Scientist: The target is a type II toxin-antitoxin system PemK/MazF family toxin, with this sequence: MKGDIVFVRFPYTDMTNAKPRPALVLHEEKDEVVLAYISSRVPIVPTKTDVLVLRSDSFFEATGLKRDSVIKLSVLATLKKWFIEGLFGEADGTLRHEINTKLALCYRL

The starting minibinder is: QPISDAEFERRARARFDRFDRESDAMYRDDVAEDGEEERGAAEADRLSPEQNEAWMRRNWPTFFRWARRRRAERLAQ

Predicted starting complex, target first:
């Protein structure tokens, strides 16, 4: 499950209007996952915690995403696994290397 | 009582078909809201019906393998 790109219904104050979003699994516990948010609103100027996942990237196909996307490593959530409603695919070794590099820069104390 | 493998696959396929529809709805709802700083999902970026069919053929085996793994984890509890 770590490195998987999942389709997740994030809990909000109004669960009846919550829509599922793609997310990257960073960590797995028994009943929970730590997720990084994925958006199809790709910034023109990415931040240091943004990882672009574009259809032109060699690693795009393995993700199973349908559009140009950005992984927002600054936007994390811990959720119960039952909020996962689907699987797009996974981050391959090339994408994982970029993710791990940015994680180390952003979260190293 | 556990459902049969055939019924599980049927239900997994229904979940996969819903996943496809809901992800498309999500992309339809994504629009650039912050002017020039972001690019939302554009109509030109939409998969054609043919491209989406190819995506479904590629992604169903991956989805089903994941669904089976989660079923096995639940049964082992």
């Amino acid at each position: 499950m770590k490195g998987d790109i999942v389709f997740v219904r994030f809990p909000y104050t109004d669960m009846t209007n919550a829509k599922p979003r793609p997310a990257l699994v960073l960590h797995e516990e028994k009943d929970e996952v730590v997720l990084a948010y994925i958006s199809s609103r790709v910034p023109i100027v990415p931040t240091k915690t943004d990882v672009l996942v574009l259809r032109s990237d060699s690693f795009f196909e393995a993700t199973g995403l349908k559009r140009d996307s950005v992984i927002k490593l600054s936007v994390l959530a811990t959720l119960k696994k039952w909020f996962i409603e689907g699987l797009f695919g996974e981050a391959d070794g090339t994408l994982r290397h970029e993710i791990n590099t940015k994680l180390a820069l952003c979260y190293r104390l | 009582q556990p459902i049969s493998d055939a019924e599980f696959e049927r239900r997994a396929r229904a979940r996969f078909d819903r996943f496809d529809r809901e992800s498309d709805a999500m992309y339809r709802d994504d629009v650039a809201e912050d002017g020039e700083e972001e690019r939302g999902a554009a109509e030109a970026d939409r998969l054609s019906p043919e491209q989406n069919e190819a995506w479904m053929r590629r992604n169903w085996p991956t989805f089903f393998r994941w669904a089976r793994r989660r079923r096995a984890e639940r049964l082992a509890q």

Colleague: Every structure and outcome here is a model's prediction rather than an experimental measurement.

Scientist: Phe63, in the binder's third helix, rests against the target's Gly86. With F63A, would the complex be more or less stable?

Colleague: Much less stable, by prediction, so the starting design stays. No reliable bound arrangement emerges. Glycine leaves backbone exposed, which a flat ring can cover and alanine probably cannot.

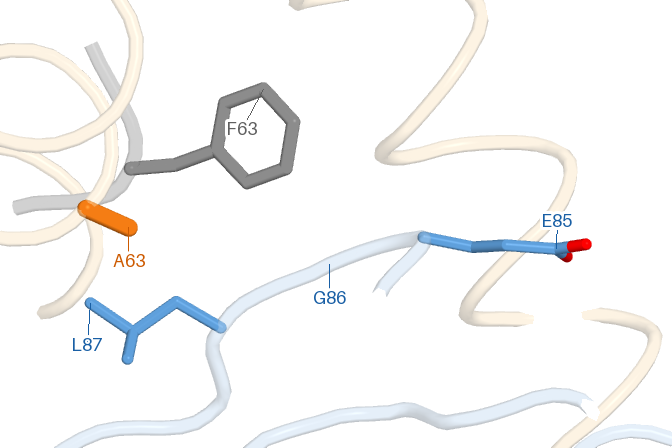
F63A overlaid on the earlier pose near target Glu85, Gly86 and Leu87, with the old side chain gray, the new one orange and target residues blue. In every panel, a dashed line is a polar contact in that particular model; some don't hold up in repeat predictions, and the text doesn't count them.

Scientist: Tyr27, in the binder's first helix, contacts target Ser40, Lys66 and Arg67, hydrogen-bonding to Lys66's backbone. After Y27R, does the binder attach better?

Colleague: No, it is predicted to attach less well. The arginine keeps only the Arg67 contact, bringing two positive charges together. Repulsion and lost aromatic packing may both contribute.

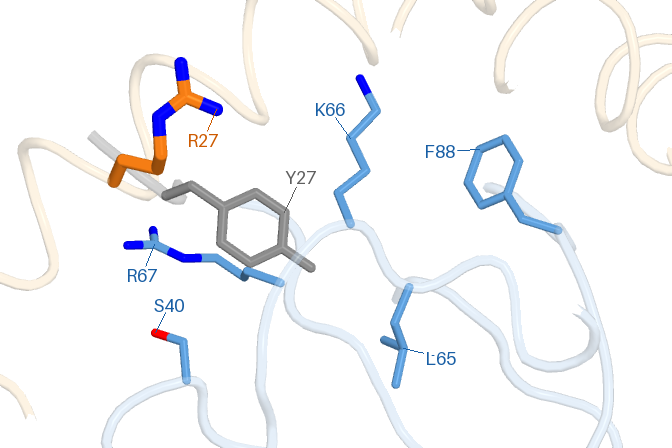
Y27R beside target Ser40, Lys66 and Arg67.

Scientist: The binder's first-helix Phe19 nestles against target Phe7, Leu87 and Phe88, and its second-helix Glu37 pairs backbones with target Ile44. Evaluate F19S with E37D: better binder, worse or equivalent?

Colleague: A far worse binder in the prediction, with no convincing placement. Losing the hydrophobic ring is a plausible cause, but this trial cannot separate the mutations.

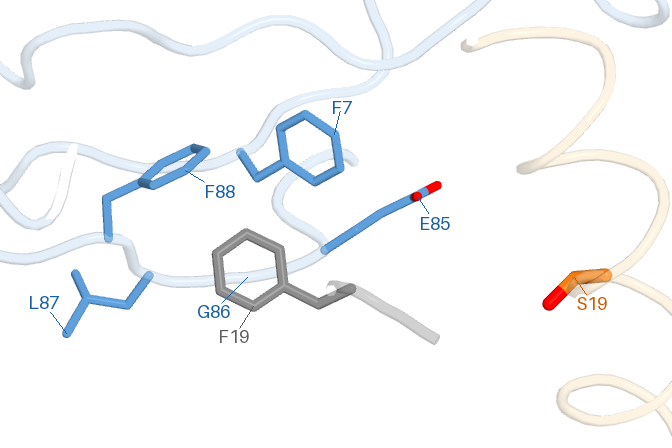
F19S overlaid on the earlier pose near target Phe7, Leu87 and Phe88.

Scientist: The binder's first-helix Asp20 forms a salt bridge with target Lys66, and its second-helix Glu36 grazes target Ile44. Is the variant with D20S and E36D worse at binding than the best design so far?

Colleague: No, they're predicted to be comparable, and neither mutation is kept. Ser20's backbone hydrogen-bonds to Lys66, perhaps offsetting the lost bridge, while Asp36 makes no lasting contact.

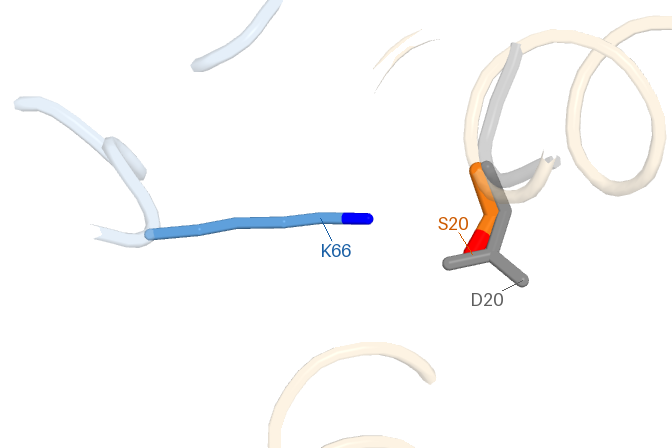
D20S beside target Lys66.

Scientist: At that same peripheral glutamate, does E36I improve binding, or is it a liability?

Colleague: Neither; it's computed to be neutral and is set aside. Isoleucine meets target Pro43, a suitable nonpolar partner, but binder Arg39 loses its salt bridge to target Asp68. Gains and losses may cancel.

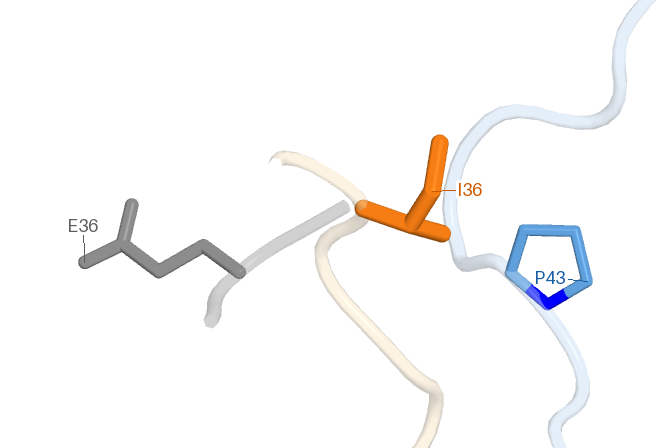
E36I near target Pro43, with the old binder overlaid on the new pose.

Scientist: The binder's second-helix Asp45 bridges to target Arg55 and hydrogen-bonds through its backbone to target Arg67, but lies near the target's negative Asp68. What happens to affinity with D45Y plus F63V, which replaces the ring over target Gly86?

Colleague: Predicted affinity falls sharply, leaving no trustworthy pose. F63A makes the missing ring a suspect, though the tyrosine could also hurt.

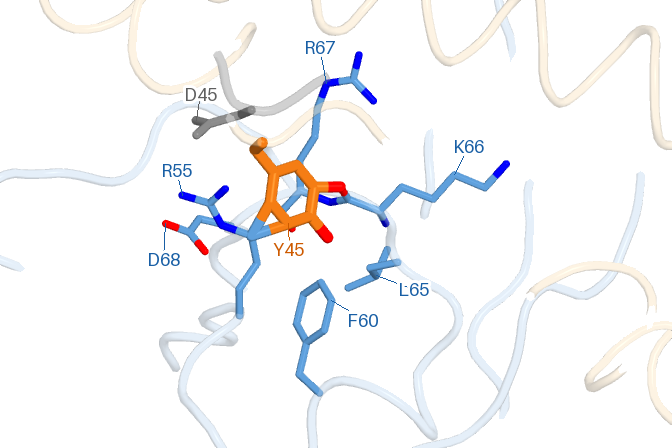
D45Y among target Arg55, Arg67 and Asp68.

Scientist: The binder's loop residue Arg46 lies against the target's like-charged Arg67, and its third-helix Trp66 covers target Ile84, Gly86 and Leu87. Would R46A with W66L make the complex more or less stable?

Colleague: Less stable, as modelled. Ala46 hardly reaches Arg67, and Leu66 retains only Leu87. The reduced packing may outweigh any relief from repulsion.

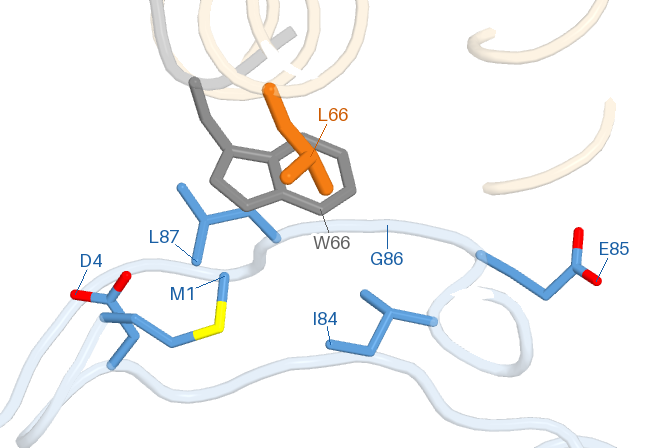
W66L beside target Ile84, Gly86 and Leu87.

Scientist: Asn59, in the binder's third helix, just brushes target Gly64 and Phe88. Does the binder attach better after N59A?

Colleague: No, it is expected to attach about as before, so asparagine stays. Alanine makes no persistent contact, suggesting those light touches contribute little.

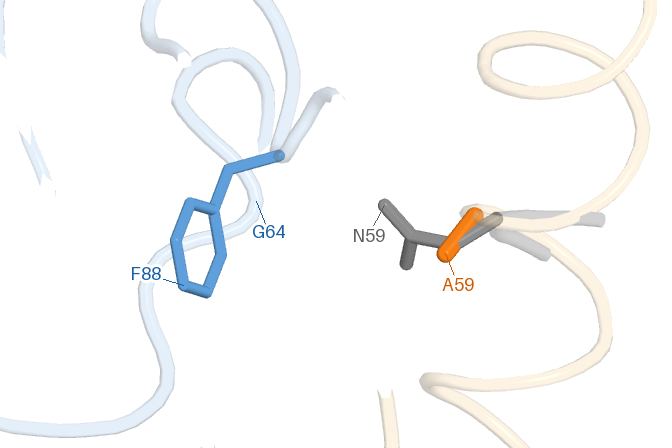
N59A near target Gly64 and Phe88.

Scientist: The binder's first-helix Glu33 forms a salt bridge with target Arg41. Is E33D better, worse or equivalent?

Colleague: A much worse binder, by prediction, and its position on the target is uncertain. Aspartate keeps the charge but is one carbon shorter, so reach may matter, though one bridge hardly explains so large a drop.

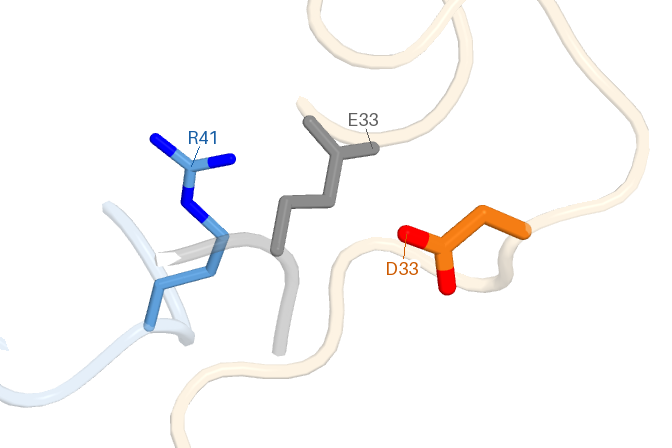
E33D overlaid on the earlier pose near target Arg41.

Scientist: Back to binder Asp45, between the target's positive Arg55 and negative Asp68. Is D45Q worse at binding than the best design so far?

Colleague: No, it's predicted to be better, and D45Q is carried forward. Glutamine fits against target Arg55, Arg67 and Asp68 and hydrogen-bonds to Asp68's backbone. A neutral amide probably removes repulsion while remaining polar, outweighing the lost salt bridge and several bonds lost elsewhere.

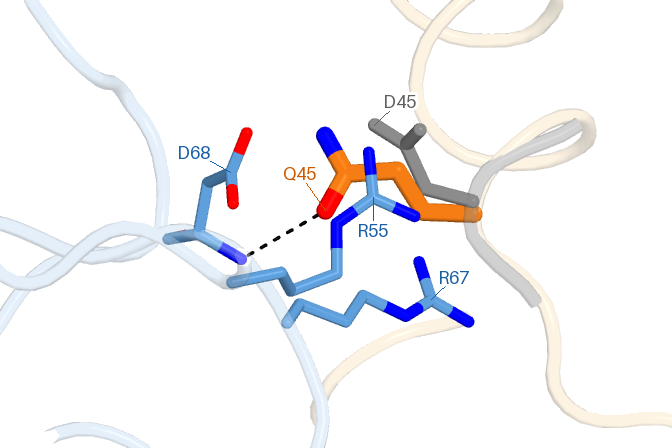
D45Q among target Arg55, Arg67 and Asp68.

Scientist: In that design, the backbone of the binder's second-helix Ala42 hydrogen-bonds to target Arg67, and its third-helix Arg58 pairs with target Glu61. Does A42L with R58Y improve binding, or is it a liability?

Colleague: It's a large predicted liability. Leu42 presses against target Ser40 and Arg67, while Tyr58 touches Glu61 without a salt bridge. Crowding, lost charge pairing or both could be responsible.

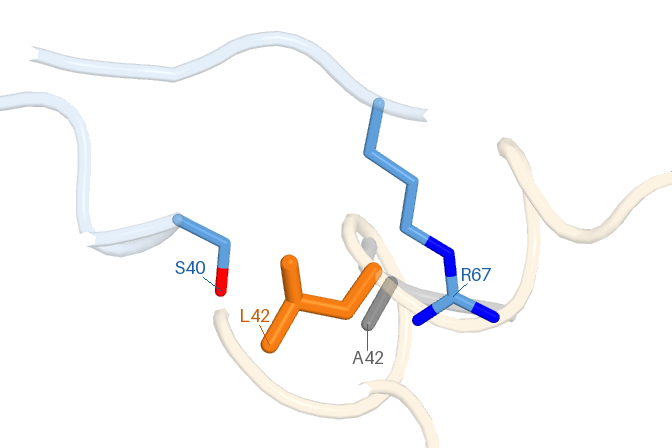
A42L beside target Ser40 and Arg67.

Scientist: Binder Gln45 bonds to target Asp68's backbone, and the binder's terminal Gln77 skims target Lys30. What happens to affinity with Q45Y and Q77E?

Colleague: Computed affinity falls. Tyr45 still meets target Arg55 and Arg67 but loses Asp68, and Glu77 has no stable partner. The missing hydrogen bond is a possible reason, though neither mutation is isolated.

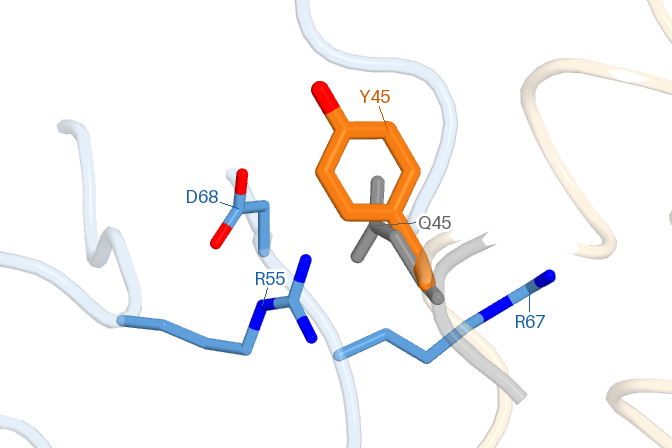
Q45Y among target Arg55, Arg67 and Asp68.

Scientist: Arg28, in the binder's first helix, has no consistent target contact. With R28E, would the complex be more or less stable?

Colleague: Far less stable, the prediction says. Glu28 only grazes target Arg67, while binder Ala42, Arg69 and Arg70 lose polar links to the target. The local contacts don't explain this result.

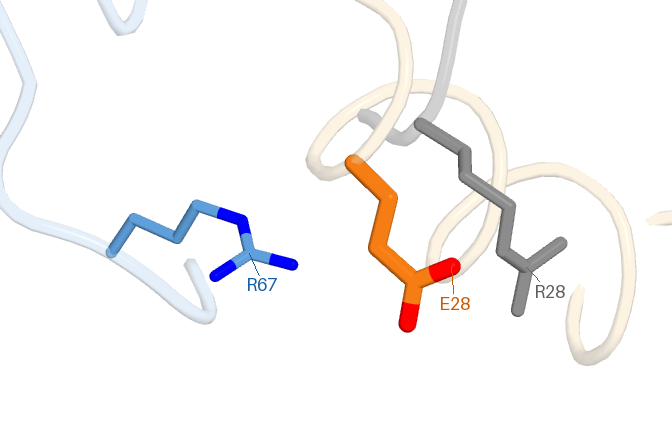
R28E near target Arg67.

Scientist: The binder's first-helix Glu22 leans on target Phe7 and bridges to target Arg9, with the target's Glu85 nearby. After E22R, does the binder attach better?

Colleague: No, it is predicted to attach far less well, with no dependable pose. Arginine might suit Glu85, but it probably turns attraction to Arg9 into repulsion.

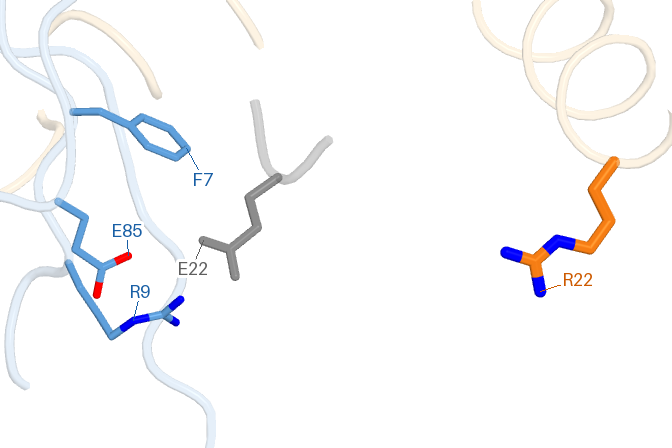
E22R overlaid on the earlier pose near target Phe7, Arg9 and Glu85.

Scientist: Along the same binder helix, Met26 sits against target Pro22, while Val31 has no regular partner. Evaluate M26L with V31Q: better, worse or equivalent?

Colleague: A worse binder, as modelled. Leu26 contacts target Phe7 and Pro20 instead, and Gln31 scarcely reaches target Arg67. Branched leucine may fit less well than flexible methionine, although V31Q could share the blame.

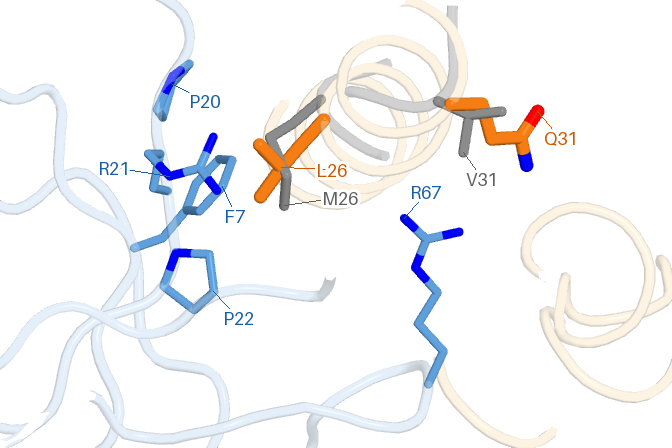
M26L and V31Q with target Phe7, Pro20, Pro22 and Arg67.

Scientist: In the binder's third helix, Trp66 covers target Ile84, Gly86 and Leu87, while Arg70 hydrogen-bonds to target Lys81's backbone. Is W66F with R70D worse at binding than the best design so far?

Colleague: Yes, predicted to be worse. Phe66 keeps those neighbours and adds target Met1, but Asp70 loses contact. Aspartate cannot donate a side-chain hydrogen bond as arginine does, which may matter, as may the smaller ring.

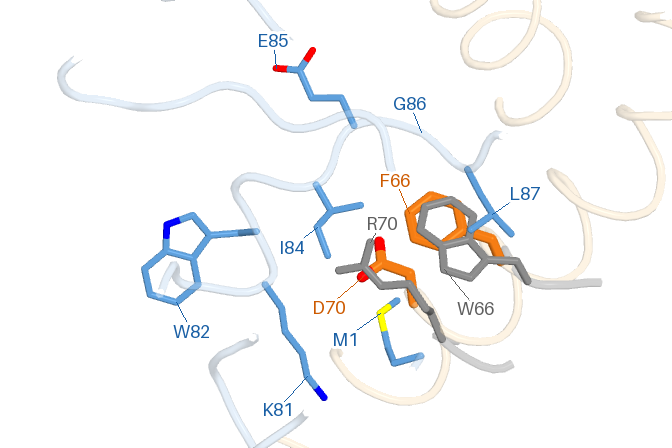
W66F and R70D with target Met1, Lys81, Ile84, Gly86 and Leu87.

Scientist: Binder Gln45 lies against target Arg55, Arg67 and Asp68. Does Q45E improve binding, or is it a liability?

Colleague: It's a predicted liability. Glutamate gives up the packing and the bond to Asp68's backbone, and puts negative charge back beside that residue. Since the shapes are so similar, this points to the neutral amide as glutamine's advantage.

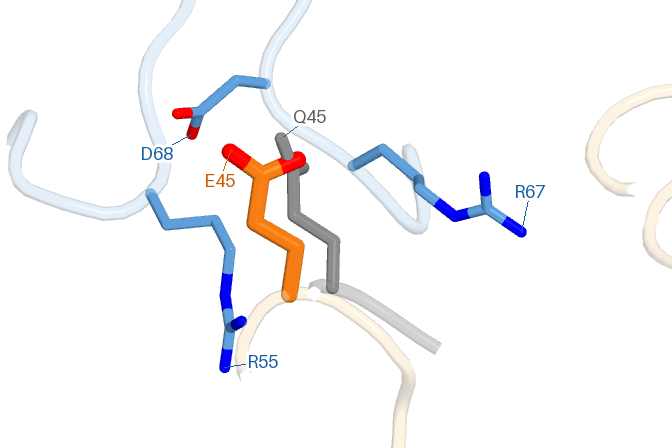
Q45E among target Arg55, Arg67 and Asp68.

Scientist: Thr62, in the binder's third helix, lightly touches target Leu87 and Gly89. What happens to affinity with T62Y?

Colleague: Expected affinity falls steeply, and no credible complex emerges. There may be too little room for a bulky ring.

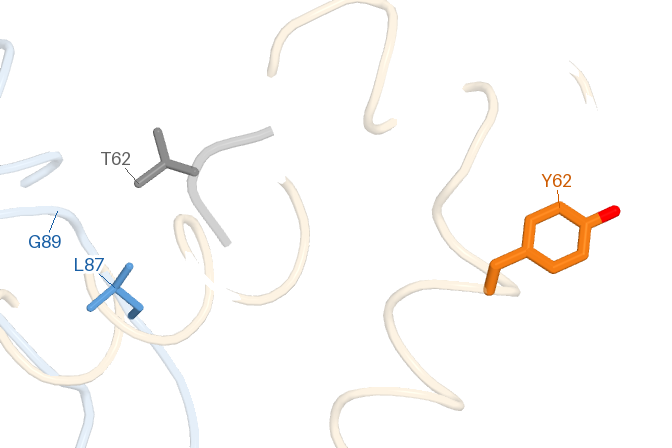
T62Y overlaid on the earlier pose near target Leu87 and Gly89.

Scientist: In the binder's first helix, Asp24 forms a salt bridge with target Lys66, and Asp29 now only brushes target Lys19. Would D24N with D29A make the complex more or less stable?

Colleague: More stable, by prediction, so both are kept. Asn24 hydrogen-bonds to Lys66, and Ala29 still skims Lys19. Binder Asp20 already pairs with Lys66, so a second acid may be unnecessary. Still, the contacts don't explain the gain, and several disappear, including binder Glu22's bridge to target Arg9. Neither mutation can be credited alone.

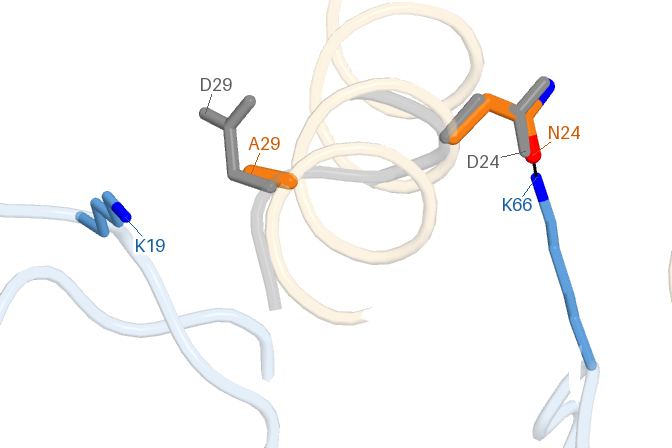
D24N and D29A with target Lys19 and Lys66.

Scientist: Which design is best overall?

Colleague: The one carrying D45Q, D24N and D29A, which is predicted to bind better than the start, with a confidently modelled interface: QPISDAEFERRARARFDRFDRESNAMYRADVAEDGEEERGAAEAQRLSPEQNEAWMRRNWPTFFRWARRRRAERLAQ

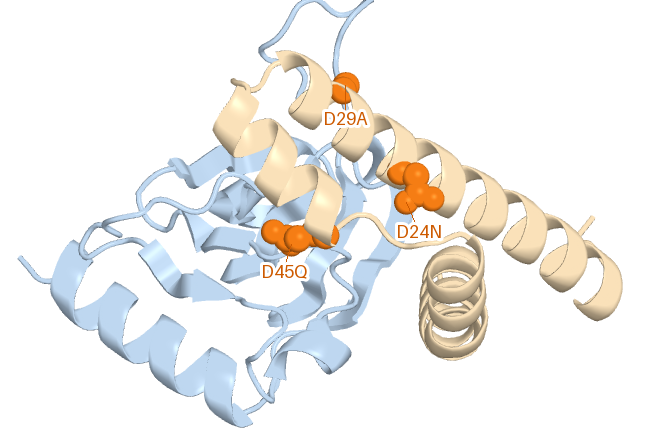
The final complex, with the target pale blue, the binder pale orange and the side chains changed by D24N, D29A and D45Q as orange spheres.

Scientist: What does this target want from a binder?

Colleague: The predictions favor aromatic side chains over the target's Phe7 and its stretch from Ile84 to Phe88, supplied by binder Phe19, Phe63 and Trp66. The evidence is clearest for Phe63, since the others change only in pairs. Binder Tyr27 adds a ring against target Lys66 and Arg67, and binder Met26 offers flexible packing at target Pro22.

Around these, they favor a neutral amide at binder position 45, where the target presents both charges. Binder Asp20 and Asn24 share target Lys66, while binder Asp30, Glu33 and Asp34 pair with target Arg21, Lys19 and Arg41, respectively. Binder Arg58 complements target Glu61.

In the binder, the predictions argue against positive charge at 22 or 27, negative charge at 28 or 45, shortening Glu33, adding a bulky ring at 62 and stripping away the aromatic contacts.